# Changing a nanobody against a BTB domain-containing protein

The target is a BTB domain-containing protein from Rhizophagus irregularis.

Target sequence: MYTGRVKDVLTDLEEWIDLLYGSSRFIIPFLIQKCEKSISKYVNNDNVEEITKIATDCGAEQLLRYCQKLESKNRDALYLLDI

Starting nanobody, numbered sequentially along the chain: DVQLVESGGGSVQAGGSLRLSCAASGRTSSISFYAWFRQAPGKEREFVVAIYVPEGIESYADSVKGRFTISVDNAKDTVYLQMNSLKPEDTAVYYCAAVLSYRSPDPGKEYWGLGTQVTVSS

A model of the two together, with the target as the first chain:
Amino acid sequence: MYTGRVKDVLTDLEEWIDLLYGSSRFIIPFLIQKCEKSISKYVNNDNVEEITKIATDCGAEQLLRYCQKLESKNRDALYLLDI
Amino acid sequence: DVQLVESGGGSVQAGGSLRLSCAASGRTSSISFYAWFRQAPGKEREFVVAIYVPEGIESYADSVKGRFTISVDNAKDTVYLQMNSLKPEDTAVYYCAAVLSYRSPDPGKEYWGLGTQVTVSS
Repeated sequence: MYTGRVKDVLTDLEEWIDLLYGSSRFIIPFLIQKCEKSISKYVNNDNVEEITKIATDCGAEQLLRYCQKLESKNRDALYLLDI
Repeated sequence: DVQLVESGGGSVQAGGSLRLSCAASGRTSSISFYAWFRQAPGKEREFVVAIYVPEGIESYADSVKGRFTISVDNAKDTVYLQMNSLKPEDTAVYYCAAVLSYRSPDPGKEYWGLGTQVTVSS
């Protein structure tokens, strides 16, 4: 039995998000967790808002907490610039 | 919309094999996931197997690993479940399900078939 074959079957962010939607709808916990871990590697300041919405829609709590942590750091950085 | 119609159910003795089919119609190009679920009388519906269509990634419930195989014929929009070494505890109504792609207008929307009965006798 195999998931995520040797060939790096999922190589971009959109494919991982597709997999997260399916696994969350079918409630496949190990696959959800794998998606959360993989998606978190792509999270950055440019996409964190969008990924937060996706994590909320899918009930992906670990990914959501990761994104919220990064968003909090972005707000702190803005305050340090006194704007 | 998407419609799913299962077939291939029936009665078989323990140790036997059956092959279920699920014909999808409608906006099938938007489907990213197919799955099989089953429900025995008096029990909750349980996950059997899923396949992520674009890359062919399969995920099986432990109770069916090594005995069941999912496959997809994209040309026919048909999903198959090959069930080998069947046991009485595999007796259930088997349901086909599909989930729409993240890129679709309705990301993650679910569709379900009406089910097909599988009966395995000792």

All structures and outcomes here are model predictions, and none has been checked by experiment.

## Step 1. What does p.Ile57Leu do?

The binder's Ile57, in CDR2, rests against target Val9 and Leu10. Predicted binding is essentially unchanged, so the starting design remains the current lead. Leucine touches target Leu19 instead, apparently trading one hydrophobic contact for another.

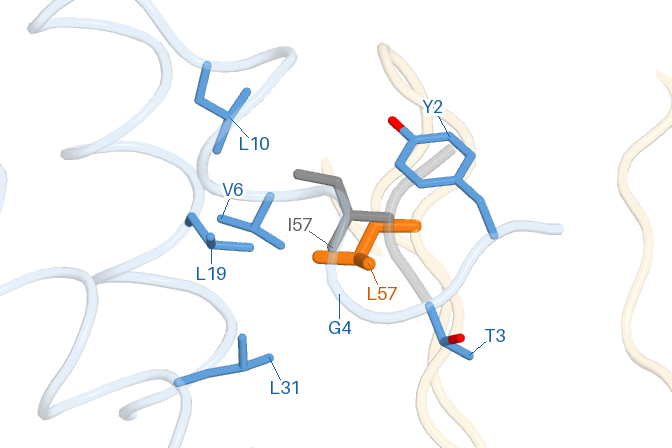
At p.Ile57Leu, the old side chain is gray, the new one orange, and target residues, including Val6, Leu10 and Leu19, blue. Throughout, dashed lines are the polar contacts of just the one model drawn; some don't hold up in repeat predictions, and the text doesn't count them.

## Step 2. What follows from p.Arg103His?

Arg103, in CDR3, forms a salt bridge with target Glu14. The change is predicted to improve binding and is kept. Histidine still lies against Glu14 but loses the salt bridge, so the contacts do not explain the gain.

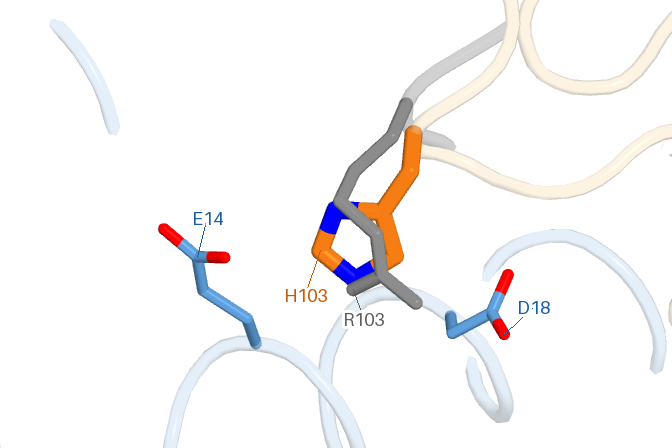
The p.Arg103His change is shown with target Glu14 and Asp18.

## Step 3. How does p.Tyr102Gly fare?

Tyr102, in CDR3, contacts target Ile17, Asp18, Tyr21 and Ile54, and hydrogen-bonds to Glu50. Computed binding goes down, and the current lead stands. Only the backbone hydrogen bond to Asp18 survives at this position, suggesting that the ring's broad packing matters.

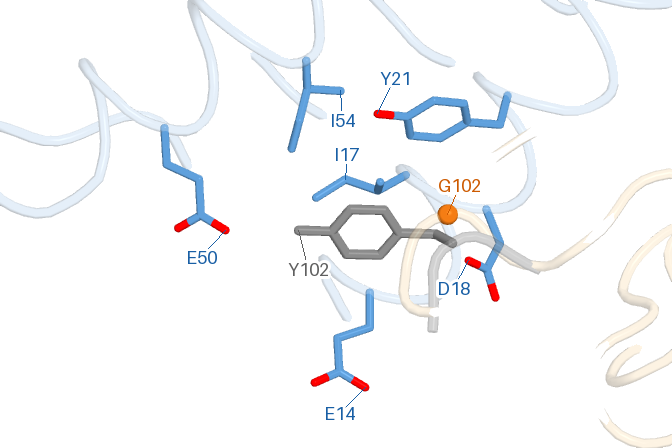
Target Ile17, Asp18, Tyr21, Glu50 and Ile54 surround p.Tyr102Gly.

## Step 4. What do p.Phe33His, p.Tyr52Leu and p.Glu58Met do together?

Phe33, in CDR1, touches target Leu19, Gly22 and Phe26. In CDR2, Tyr52 lies against target Asp18 and Leu19 and hydrogen-bonds to Asp18, while Glu58 has no consistent partner. The predicted effect is strongly negative, and the set is dropped. No reliable binding arrangement emerges, and no single change can be blamed.

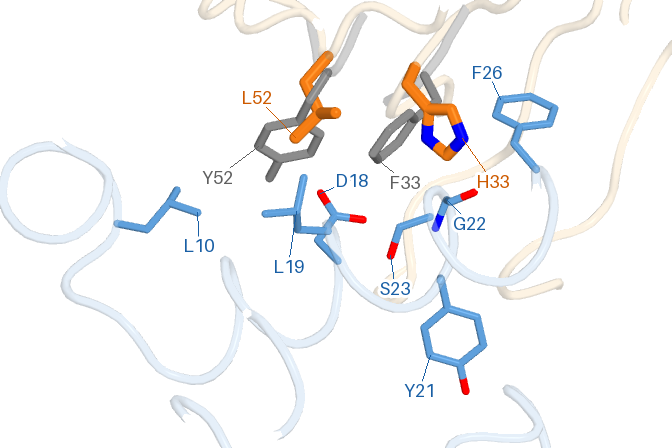
With the variant laid onto the earlier pose, p.Phe33His and p.Tyr52Leu appear near target Asp18, Leu19, Gly22 and Phe26.

## Step 5. What about p.Tyr52Leu alone?

This replaces the CDR2 ring that meets target Asp18 and Leu19. It is predicted to impair binding and is not kept. Leucine reaches target Leu10, Glu15, Asp18 and Leu19, but the hydrogen bond disappears, the binder shifts, and its Tyr102 loses packing against Asp18. A flat ring may seat this loop better than a branched chain.

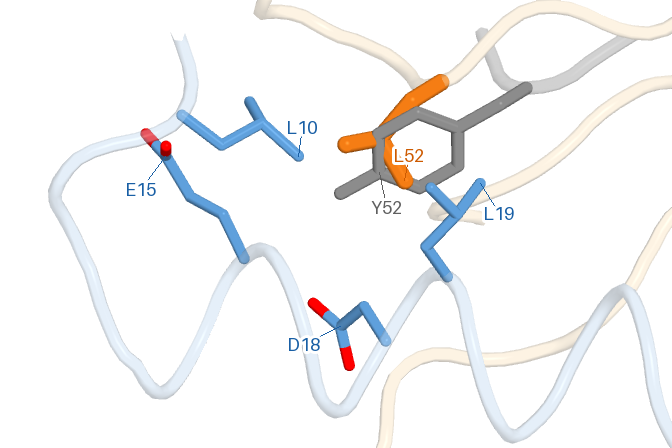
The p.Tyr52Leu change sits beside target Leu10, Glu15, Asp18 and Leu19.

## Step 6. What happens with p.Ile57Gln?

In the current lead, CDR2's Ile57 leans on target Leu19. Computed binding falls sharply, so isoleucine stays. The variant has no dependable placement on the target, perhaps because a polar amide suits this greasy patch poorly.

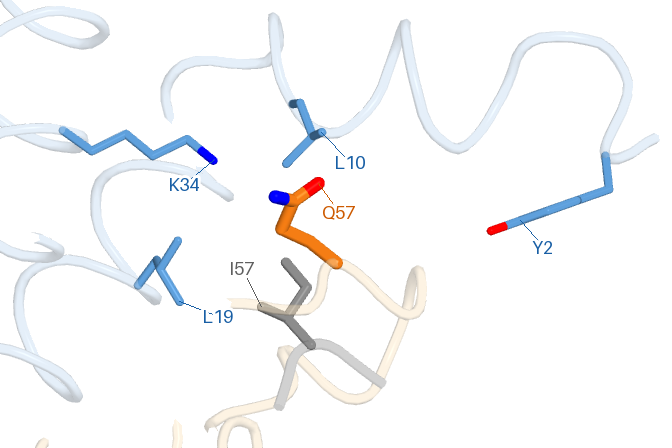
Target Tyr2, Leu10, Leu19 and Lys34 are drawn around p.Ile57Gln.

## Step 7. How do p.Tyr52Trp, p.Ile57Lys and p.Val99Thr combine?

CDR2's Tyr52 meets target Asp18 and Leu19, Ile57 meets Leu19, and CDR3's Val99 meets Arg25 and Phe26. The predicted effect is negative, and none is kept. The binder shifts: its Trp52 touches only target Leu19, Lys57 forms a salt bridge with Glu15, and Thr99 contacts Gly22 and Phe26. The new charge pair seems not to offset the disruption, though individual effects are unresolved.

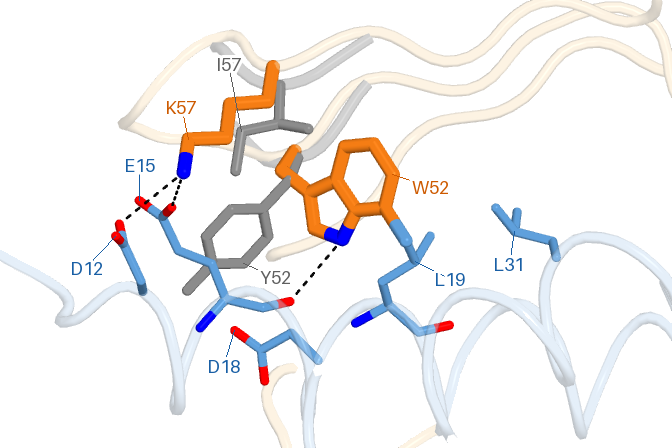
With the old binder laid onto the new pose, p.Tyr52Trp and p.Ile57Lys appear near target Glu15, Asp18 and Leu19.

## Step 8. What comes of p.Ser101Tyr?

Ser101, in CDR3, hydrogen-bonds to target Asp18. Computed binding goes down, and serine stays. Tyrosine touches Asp18 without that bond, while the binder's Tyr102 loses its packing on Asp18 and its bond to Glu50. The larger side chain probably displaces its neighbour.

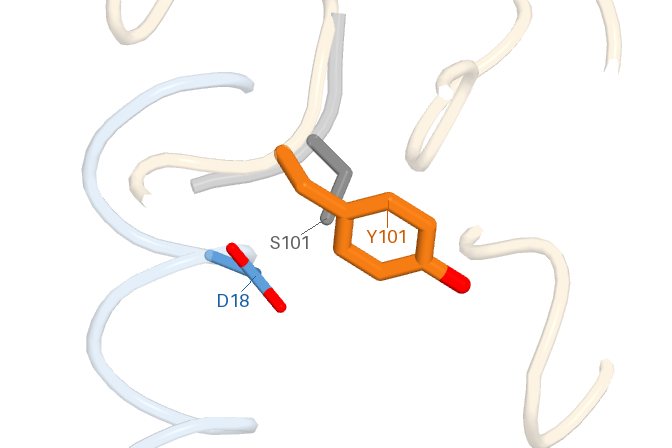
The p.Ser101Tyr change is shown with target Asp18.

## Step 9. What does p.Glu55Gly do?

Glu55, in CDR2, touches target Leu10 and lies near the similarly charged Glu15. The change is predicted to impair binding and is discarded. Glycine removes the repulsion but hardly reaches Leu10, so lost packing or added loop flexibility may outweigh the relief.

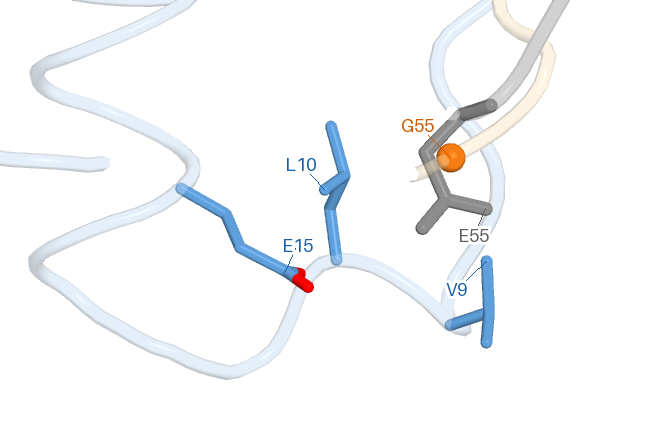
Target Val9, Leu10 and Glu15 accompany p.Glu55Gly.

## Step 10. How does p.Ile57Phe compare?

A ring replaces the CDR2 isoleucine resting on target Leu19. The predicted effect is negative, leaving the current lead in place. Phenylalanine reaches target Leu10, Leu19 and Leu31, but the binder's Glu110 leaves target Arg25. The bulk may nudge the binder, so wider contact need not mean a better fit.

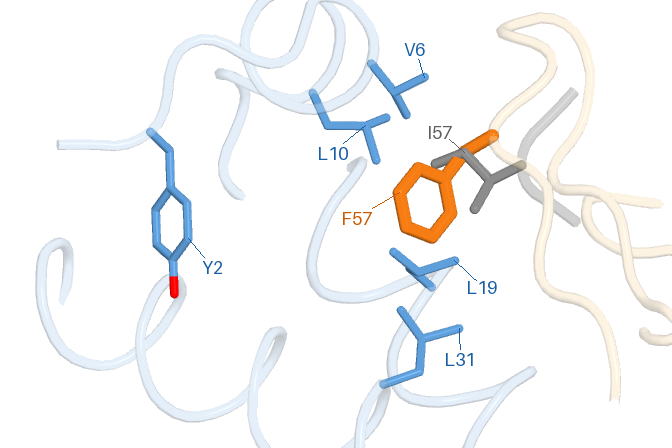
The p.Ile57Phe change lies among target Leu10, Leu19 and Leu31.

## Step 11. What follows from p.Glu55Tyr?

This replaces the CDR2 glutamate beside target Leu10 and Glu15. Computed binding goes up, and the variant becomes the current lead. Tyrosine lies against target Val9, Leu10 and Glu15 and hydrogen-bonds to Glu15. It probably helps by removing the repulsion while also supplying the packing that glycine cannot.

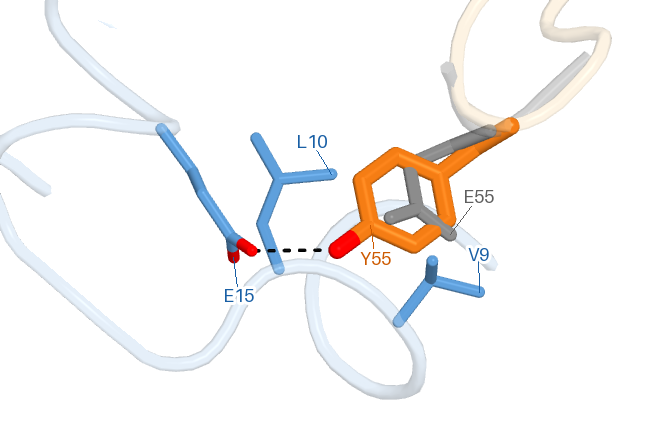
The p.Glu55Tyr change is shown with target Val9, Leu10 and Glu15.

## Step 12. What do p.Tyr55Ser, p.Tyr102Asn and p.Gly108Asp do together?

CDR2's Tyr55 covers target Val9, Leu10 and Glu15. In CDR3, Tyr102 spans target Ile17, Asp18, Tyr21 and Ile54, and Gly108's backbone hydrogen-bonds to Arg25. The set is predicted to impair binding severely and is dropped. Ser55 only grazes target Leu10, Asn102 retains just Tyr21, and Asp108 finds no stable partner. Weakening several anchors at once likely explains the loss.

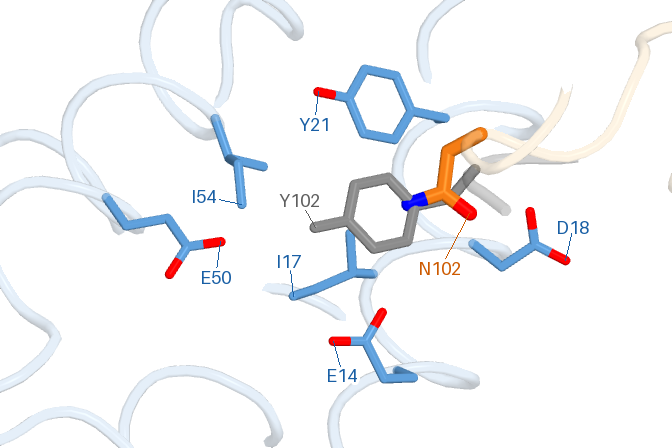
Target Ile17, Asp18, Tyr21 and Ile54 surround p.Tyr102Asn.

## Step 13. What happens with p.Pro107Tyr?

Pro107, in CDR3, rests on target Tyr21. The predicted effect is strongly negative, so the current lead stands. Tyrosine keeps that contact, but the binder's Val99 leaves target Gly22 and Tyr102 leaves Ile54. A stiff aromatic side chain may unsettle the loop.

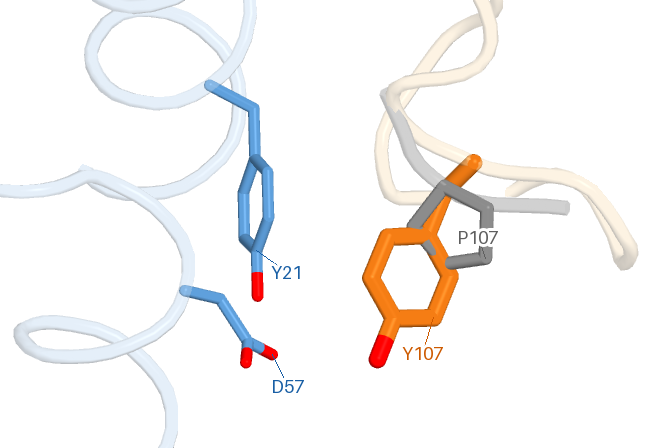
The p.Pro107Tyr change is shown with target Tyr21 and Asp57.

## Step 14. How does p.Ser32Ala fare?

Ser32, in CDR1, only brushes target Asp18. Computed binding drops steeply, and the variant is set aside. Alanine brushes Asp18 too, while elsewhere some contacts form and others vanish, including the binder's Ile57 with target Val6. These shifts do not clearly explain so large a loss.

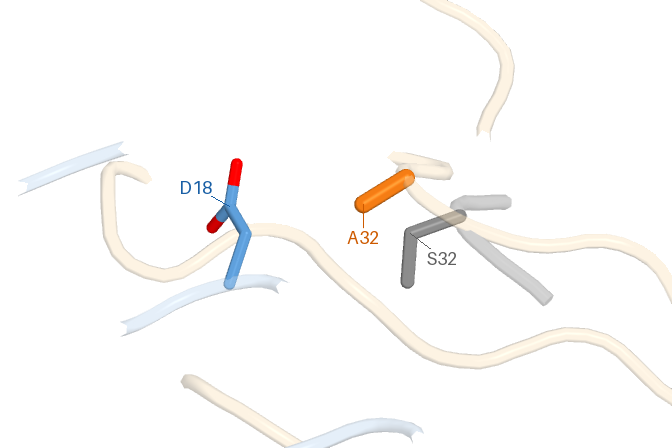
Target Asp18 is drawn beside p.Ser32Ala.

## Step 15. How do p.Ser32Ala, p.Phe33His and p.Pro107Arg combine?

In CDR1, Ser32 grazes target Asp18 and Phe33 touches Leu19, Gly22 and Phe26. CDR3's Pro107 rests on target Tyr21. Together the changes are predicted to improve binding, and all are carried forward.

His33 preserves the ring's packing and adds hydrogen bonds to the backbone of target Asp18 and Gly22. Arg107 still meets Tyr21, and Ala32 remains at the margin. The new bonds may contribute, but no change can take sole credit. Since Ala32 fares poorly alone, its effect seems to depend on context.

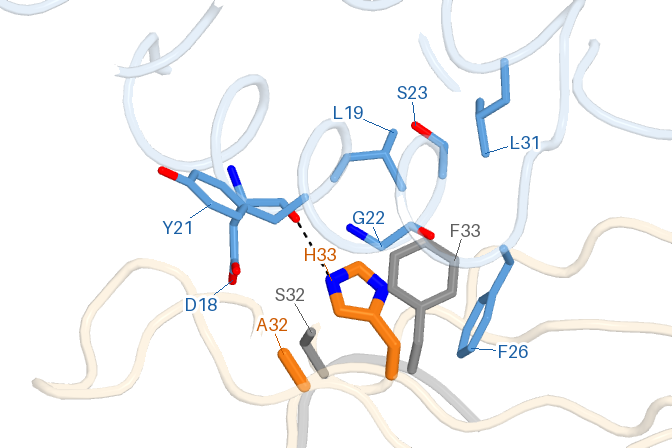
The p.Phe33His and p.Ser32Ala changes appear near target Asp18, Leu19, Gly22 and Phe26.

## Step 16. What does p.Tyr52Phe do?

CDR2's Tyr52 lies against target Asp18 and Leu19 and hydrogen-bonds to Asp18. The predicted effect is about neutral, so tyrosine stays. Phenylalanine keeps the packing and adds target Leu10, while nearby hydrogen bonds rearrange, with the binder's His33 gaining one to Asp18. Taken with step 5, this suggests the ring matters more than its hydroxyl.

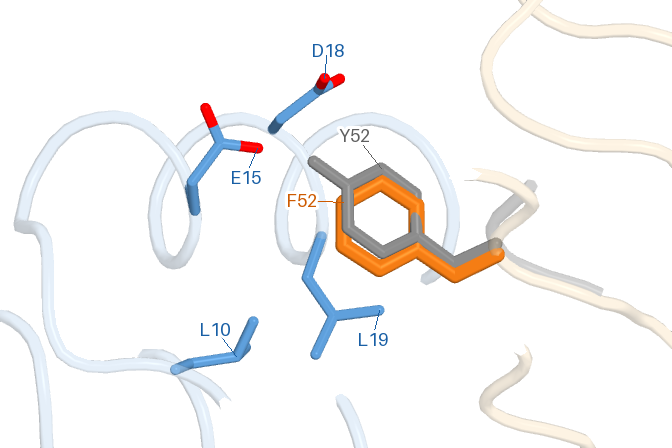
The p.Tyr52Phe change sits beside target Leu10, Glu15, Asp18 and Leu19.

## The resulting design

The best design comes from step 15 and carries p.Ser32Ala, p.Phe33His, p.Glu55Tyr, p.Arg103His and p.Pro107Arg. Its interface is modelled with confidence, and its predicted binding is far better than at the start.

Final sequence: DVQLVESGGGSVQAGGSLRLSCAASGRTSSIAHYAWFRQAPGKEREFVVAIYVPYGIESYADSVKGRFTISVDNAKDTVYLQMNSLKPEDTAVYYCAAVLSYHSPDRGKEYWGLGTQVTVSS

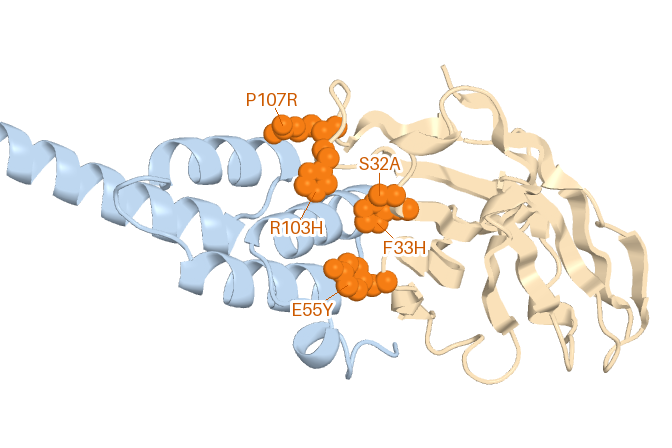
The final complex shows the target in pale blue, the binder in pale orange, and side chains that differ from the start as orange spheres.

## What this target wants

The predictions favor aromatic rings along the target's helical surface: binder Tyr102 across Ile17, Asp18, Tyr21 and Ile54, Tyr55 against Val9, Leu10 and Glu15, and tyrosine or phenylalanine at 52 over Asp18 and Leu19. Binder position 57 suits isoleucine or leucine, 101 a small serine, and 103 histidine over arginine. His33 is favored in the company of Ala32 and Arg107. Target Phe26 stays covered by binder positions 33, 35, 37, 50, 97 and 99, while Gly108's backbone holds target Arg25.

The predictions argue against glycine at binder positions 55 or 102, leucine at 52, glutamine or phenylalanine at 57, tyrosine at 101 or 107, and Ala32 on its own. They favor side chains that add contact without dislodging their neighbours.